User: How does a binder cover a surface where greasy helical side chains lie among charged ones, without leaving those charges unpaired? The target is an excisionase from Bacillota, and the binder is a nanobody.

Target: MAKSIEDLSTKFLLTFEESSIYFGIGKNKLRNMANYSNTPPDWVVHNGNKTLIKRVLLEKYLLNAETI

Starting binder: QWQLVESGGGLVQAGGSLRLSCTASGFTDSPILMGWYRQTAGNEREWVAHILKSGIARYADSVKGRFTISRDNAKNTVYLQMNSLKPEDTAVYYCATKRLSSSDPGRIDLYWGQGTPVTVSS

This is the structural model for those sequences.
Amino acid sequence: MAKSIEDLSTKFLLTFEESSIYFGIGKNKLRNMANYSNTPPDWVVHNGNKTLIKRVLLEKYLLNAETI
Amino acid sequence: QWQLVESGGGLVQAGGSLRLSCTASGFTDSPILMGWYRQTAGNEREWVAHILKSGIARYADSVKGRFTISRDNAKNTVYLQMNSLKPEDTAVYYCATKRLSSSDPGRIDLYWGQGTPVTVSS
Repeated sequence: MAKSIEDLSTKFLLTFEESSIYFGIGKNKLRNMANYSNTPPDWVVHNGNKTLIKRVLLEKYLLNAETI
Repeated sequence: QWQLVESGGGLVQAGGSLRLSCTASGFTDSPILMGWYRQTAGNEREWVAHILKSGIARYADSVKGRFTISRDNAKNTVYLQMNSLKPEDTAVYYCATKRLSSSDPGRIDLYWGQGTPVTVSS
């Protein structure tokens, strides 16, 4: 893995691998979160067959207190 | 049965420092996010800082440069080092953790501690 957490904090879009490093969440858990519903979450981008994560939006989602 | 136990609150003079701790127990996994919130009487809880499992930390503008959050994943403990304290930092400080639901992968569960009071005088 050539990418550091500092490098990842400057990117808007992360792969699942990069997101796993940045957030400390397992890749399989991230895929489950992204694919849970037929309507993808705000923080998911589909570009052809590739799925990418909007870093800032996922971080805001994790901070959101609405699940109380 | 799970617990979140805060400690380290108290009375301190303006310009002083306090270190808050919060230990999580009775959970089967490490939380994806640990954080600190604060609340004054008659107001909603205000976000102060959070730290991801990876170690990435974020801060409210009102505390940047004065507060430092850190976590020890092995001990399931989060710390808040509060320096250069001001009277407006007076509040009850709550530890919070967020965890992925094991039964509903689209849901994040939020757990709160009981709070530790901090009073900053003069």

Expert: It has to fit the nonpolar patches while offering partners to the polar groups it covers. Every gain, loss or tie described here is a computational estimate, as is every structure. Numbering runs sequentially along each chain, not by an antibody scheme. Each mutant is compared with the template, the best design so far.

User: In CDR1, binder I32 rests against target I25. Does I to V at position 32 loosen the binder's hold?

Expert: No, the predicted hold becomes firmer, and V32 enters the template. Valine keeps target I25 and adds L62. Binder L100 also reaches target I25 and the binder's S101 backbone bonds to target K29, while binder D104 leaves target Y36. The smaller side chain may let the loops settle differently.

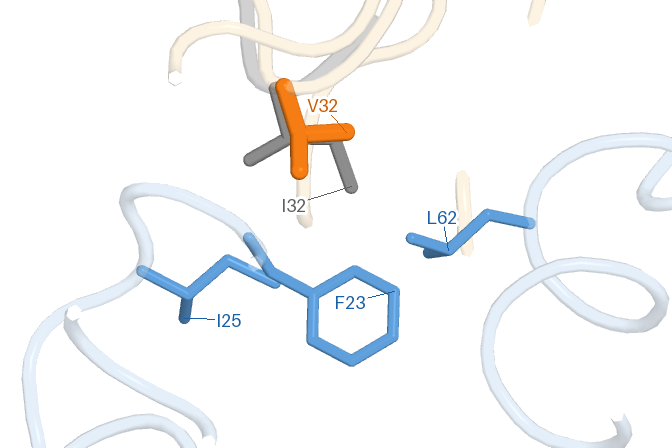
I to V at position 32, with the old side chain gray, the new one orange, and target F23, I25 and L62 blue. Each close-up shows one of several predicted models, with close polar atoms joined by dashes; the description keeps to bonds found in a majority of the models.

User: In CDR3, binder L100 lies against target I25, K29 and M33. Does L to F at position 100 make a weaker binder?

Expert: Yes, weaker in the prediction. The ring meets the same residues, but the backbone hydrogen bond from binder S101 to target K29 disappears, suggesting that the extra bulk displaces the loop.

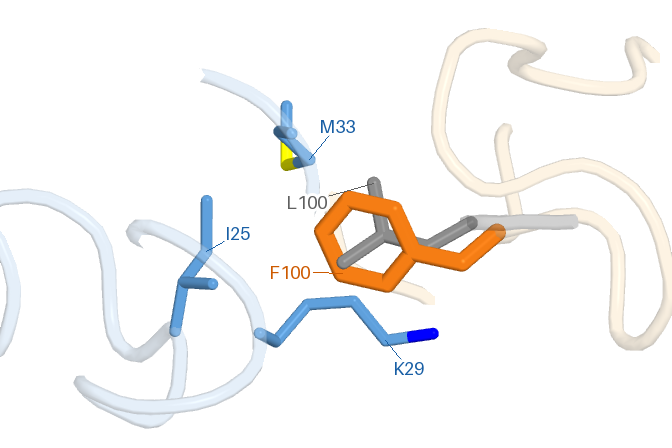
L to F at position 100, beside target I25, K29 and M33.

User: Binder D109, in CDR3, has no lasting contact with the target. Does D to T at position 109 improve binding?

Expert: No, predicted binding is worse. Threonine makes no lasting contact either, so the contacts do not explain the loss.

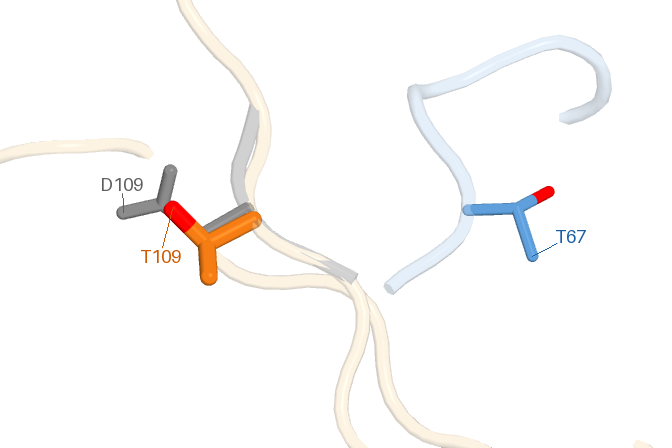
D to T at position 109, with target T67.

User: Binder V32 touches target I25 and L62. Does V to F at position 32 reduce the hold?

Expert: Yes, the modelled hold is reduced. Phenylalanine keeps both partners, but binder L33 loses target L62, binder L100 loses target I25, and binder S101 loses target K29. Although binder D104 regains its bond to target Y36, the ring probably crowds its neighbours out of place.

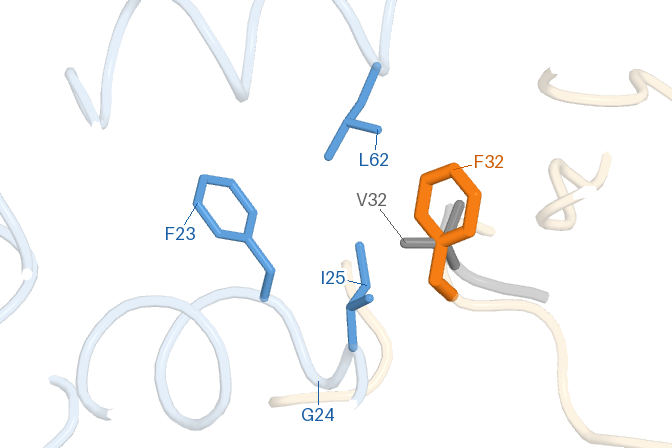
V to F at position 32, near target F23, G24, I25 and L62.

User: Does L to N at position 100, replacing the leucine against target I25, K29 and M33, weaken the binder?

Expert: Yes, it is predicted to be weaker. No reliable bound arrangement emerges, so its contacts are unknown. A short polar amide is presumably a poor match for this greasy patch.

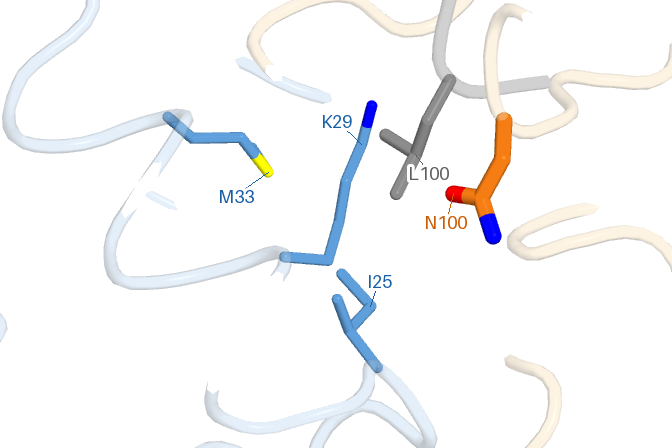
L to N at position 100, with target I25, K29 and M33.

User: In CDR2, binder R58 hydrogen-bonds to target Y22 and forms a salt bridge with E59, but sits near the target's positive R55. Does R to Y at position 58 improve binding?

Expert: No, the computed effect is roughly neutral, so R58 stays. Tyrosine hydrogen-bonds to target E59 and leans on E59 and L63. Binder L33 gains target L63, while binder W47 loses it, binder H50 loses its bond to target E59, and binder L52 leaves target Y22. The new contacts and relief from charge repulsion may offset the losses.

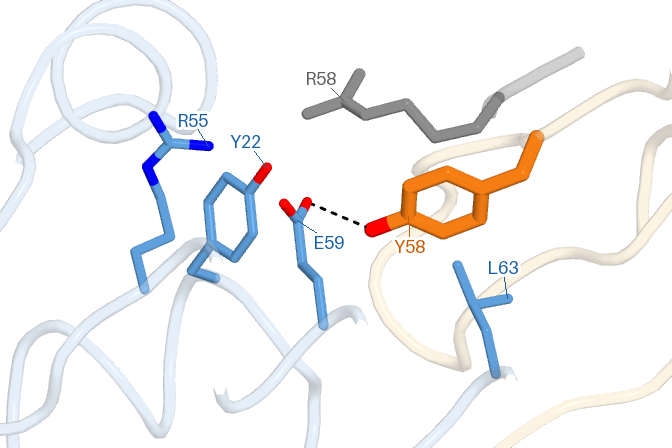
R to Y at position 58, among target Y22, R55, E59 and L63.

User: Binder I56, also in CDR2, contacts target I5 and Y22. Does I to V at position 56 loosen the hold?

Expert: No, the predicted hold is firmer, and V56 joins the template. In this mutant valine touches only target Y22. A shorter branch may fit more comfortably beside that ring, though the contacts alone do not explain the gain.

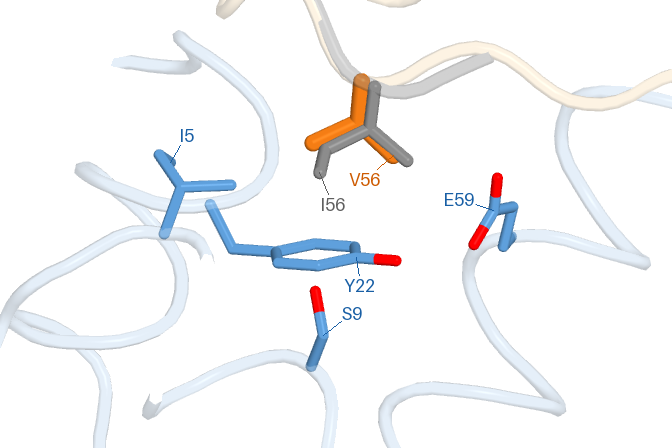
I to V at position 56, with target I5, S9, Y22 and E59.

User: Binder L100 still sits on target I25, K29 and M33. Does L to W at position 100 give a weaker binder?

Expert: Yes, weaker as modelled. Tryptophan keeps those partners and adds target L62, but binder S101 loses its bond to target K29 and binder P105 comes off target N32. The added contact seems to come at the expense of the surrounding loop.

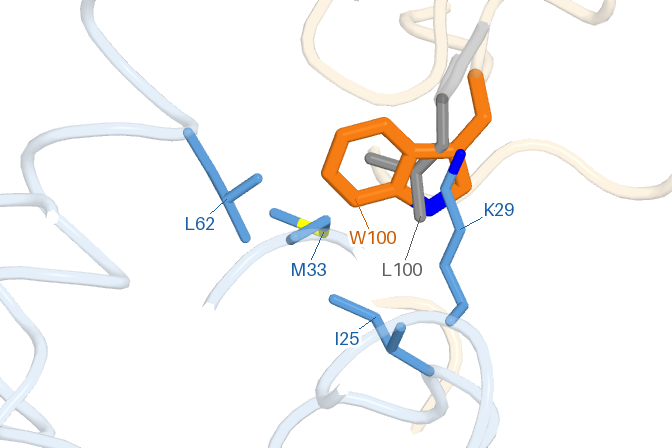
L to W at position 100, beside target I25, K29, M33 and L62.

User: Binder R58 pairs with target Y22 and E59. Does R to P at position 58 improve binding?

Expert: No, computed binding is worse. Proline touches only target L63. Binder H50 loses its bond to target E59, and binder L33 and W47 lose target L62 and L63, respectively. Binder S54 and D104 gain some packing, but proline, unlike arginine or tyrosine, cannot donate a hydrogen bond to target E59, which may be the difference.

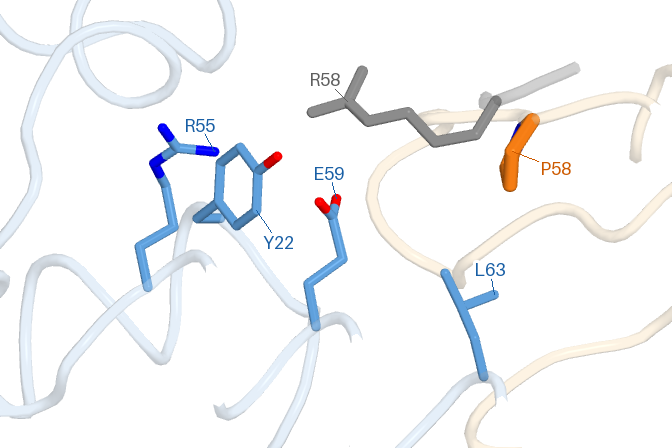
R to P at position 58, among target Y22, R55, E59 and L63.

User: In CDR3, binder G106 bonds through its backbone to target Y61. Does G to W at position 106 reduce the hold?

Expert: Yes, the predicted hold is reduced. The bond survives, and tryptophan adds a hydrogen bond to the target's M33 backbone while spreading over M33, Y36, S37, P40 and P41. These contacts do not explain a loss; perhaps the loop needs glycine's backbone freedom.

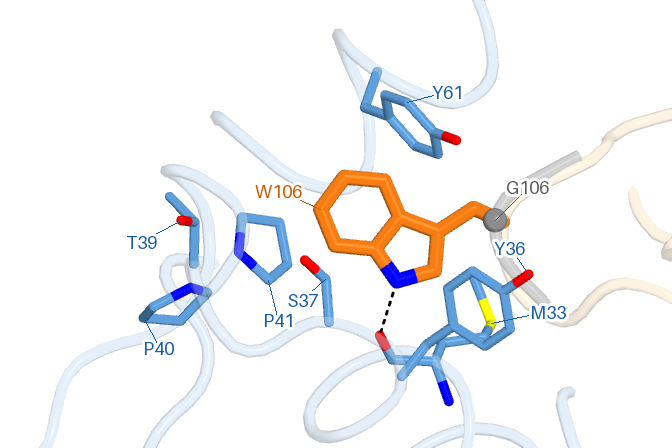
G to W at position 106, with target M33, Y36, S37, P40, P41 and Y61.

User: Does L to Y at position 100, where leucine meets target I25, K29 and M33, make the binder weaker?

Expert: Yes, far weaker by prediction. Tyrosine touches the same residues and binder D104 gains target Y36, but binder S101 loses target K29, as with the other rings. Placing a hydroxyl in greasy surroundings may add to the cost of bulk.

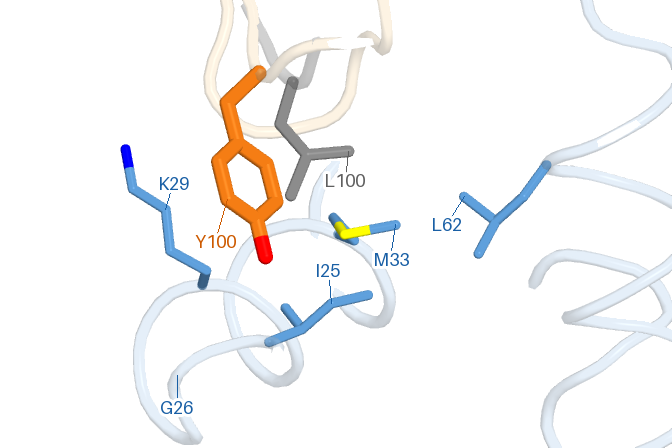
L to Y at position 100, near target I25, K29, M33 and L62.

User: Binder V56 rests on target Y22. Does V to N at position 56 improve binding?

Expert: No, predicted binding is far worse, and the binder cannot be placed with confidence. Since valine and isoleucine both sit against that ring, the position probably needs a nonpolar side chain.

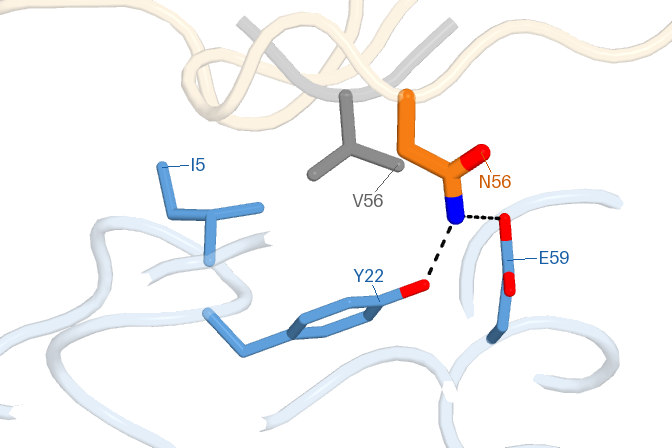
V to N at position 56, with target I5, Y22 and E59.

User: In CDR2, binder L52 nestles against target Y22 and F23. Does L to I at position 52 loosen the hold?

Expert: Yes, the computed hold is looser. Isoleucine keeps target F23 but trades Y22 for E59. Branching nearer the backbone apparently spoils the fit against the aromatic pair.

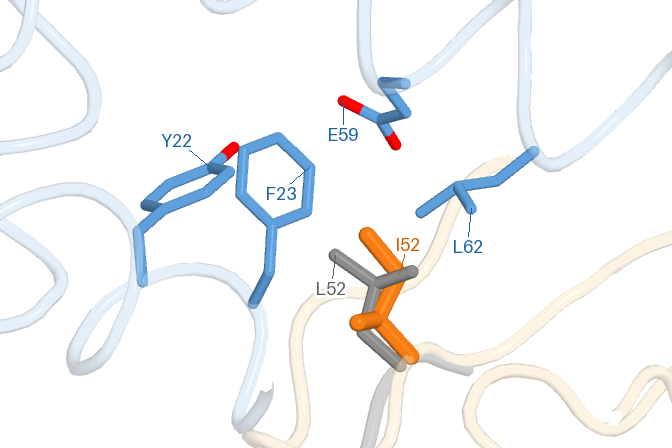
L to I at position 52, beside target Y22, F23, E59 and L62.

User: Binder S54, in CDR2, bonds to the target's Y22 backbone and touches F23, while binder G106 bonds to target Y61. Do S to D at position 54 and G to K at position 106 together weaken the binder?

Expert: Yes, it is predicted to be far weaker, with no trustworthy bound structure. Aspartate cannot donate serine's hydrogen bond, and lysine may restrict the loop, but neither change can be blamed alone.

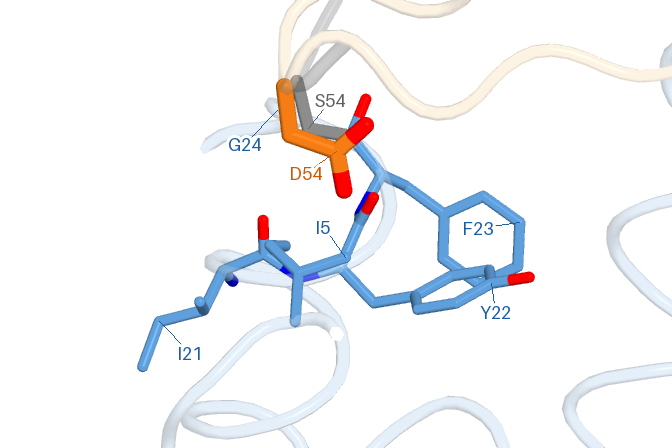
S to D at position 54, with the mutant laid onto the template's pose near target I21, Y22, F23 and G24.

User: In CDR3, binder S102 only grazes target K29, and binder P105 lies on target N32 and Y36. Do S to L at position 102 and P to S at position 105 improve binding?

Expert: Yes, predicted binding improves, and both enter the template. Binder S105 keeps target Y36. The backbones of binder L102 and S103 now bond to target K29, and binder D104 forms a salt bridge with that lysine and a hydrogen bond to target N32. The loop seems to reshape around the lysine, though this mutant cannot apportion the credit.

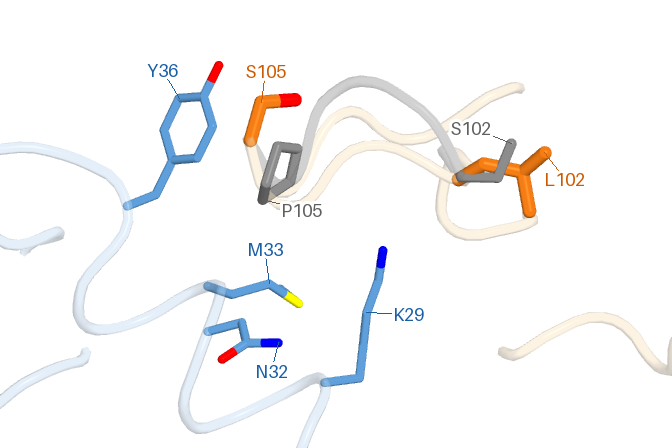
S to L at position 102 and P to S at position 105, with target K29, N32, M33 and Y36.

User: Binder S105 touches target Y36. Does S to P at position 105, keeping L102, reduce the hold?

Expert: Yes, the modelled hold is greatly reduced. Proline touches target N32 and Y36, but target K29 loses its bonds to binder L102 and S103 and its salt bridge with binder D104. This isolates serine's importance in this template, probably because proline's ring prevents the loop shape that surrounds the lysine.

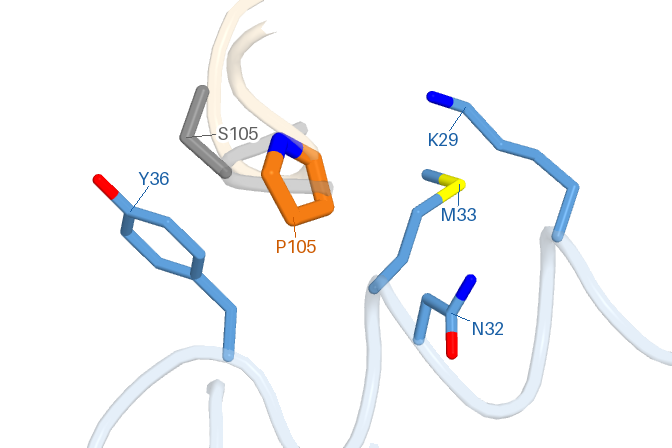
S to P at position 105, near target K29, N32, M33 and Y36.

User: Binder L52 spans target Y22 and F23. Does L to V at position 52 make a weaker binder?

Expert: Yes, far weaker in the prediction. Valine hardly reaches either ring, binder S54 leaves target F23, and binder R58 loses its bond to target Y22. Taken with isoleucine, this suggests that leucine's reach and shape both matter.

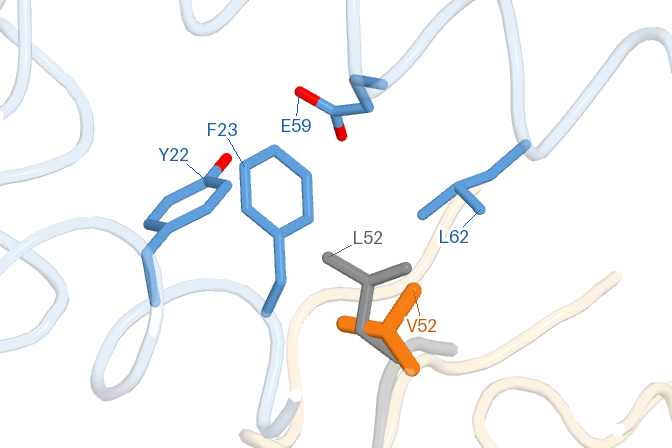
L to V at position 52, with target Y22, F23, E59 and L62.

User: Binder L110, in CDR3, leans on target E66. Does L to T at position 110 improve binding?

Expert: Yes, computed binding improves, and T110 is kept. Threonine only brushes target E66. Binder L33 and K98 gain packing against target L63, although K98 loses its bond to the target's L62 backbone. A small polar residue may suit the acidic neighbour better.

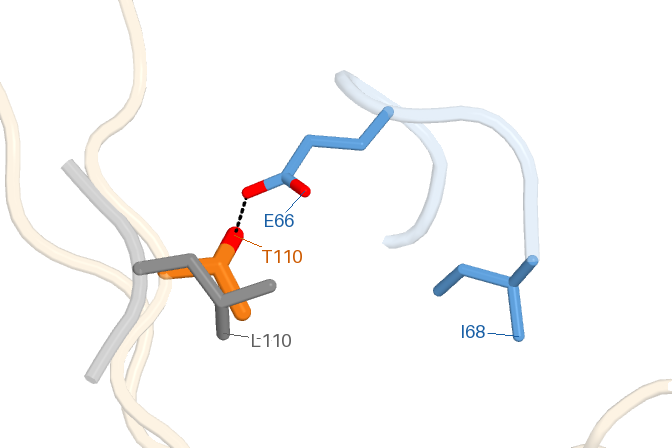
L to T at position 110, beside target E66 and I68.

User: Which design ranks best overall, and what does this target want?

Expert: The best carries V32, V56, L102, S105 and T110. It is predicted to bind far better than the start, with moderate confidence in the modelled interface.

Final binder: QWQLVESGGGLVQAGGSLRLSCTASGFTDSPVLMGWYRQTAGNEREWVAHILKSGVARYADSVKGRFTISRDNAKNTVYLQMNSLKPEDTAVYYCATKRLSLSDSGRIDTYWGQGTPVTVSS

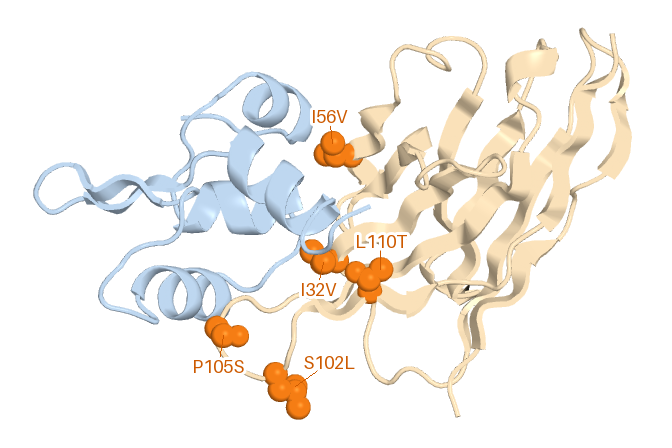
The whole final complex, with the target pale blue, the binder pale orange, and side chains that differ from the start as orange spheres.

The predictions favor closely sized aliphatic side chains on the greasy patches: binder V32 against target I25 and L62, binder L52 and V56 around target Y22, and binder L100 against target I25, K29 and M33. Binder L33, W47 and I108, never varied, cover the target's Y61 to L63 stretch.

They also favor partners for the target's charges. Binder H50 and R58 serve target E59, with tyrosine about as good at position 58. Serine at binder position 105 appears to let CDR3 offer its backbone and D104 to target K29. Nearby in the binder, G106, D109 and T110 are preferred to the alternatives tried.

The predictions argue against aromatic rings at binder positions 32, 100 and 106, asparagine at 56 or 100, valine or isoleucine at 52, and proline at 58 or 105. On this target, a side chain that touches more residues is not necessarily a better fit.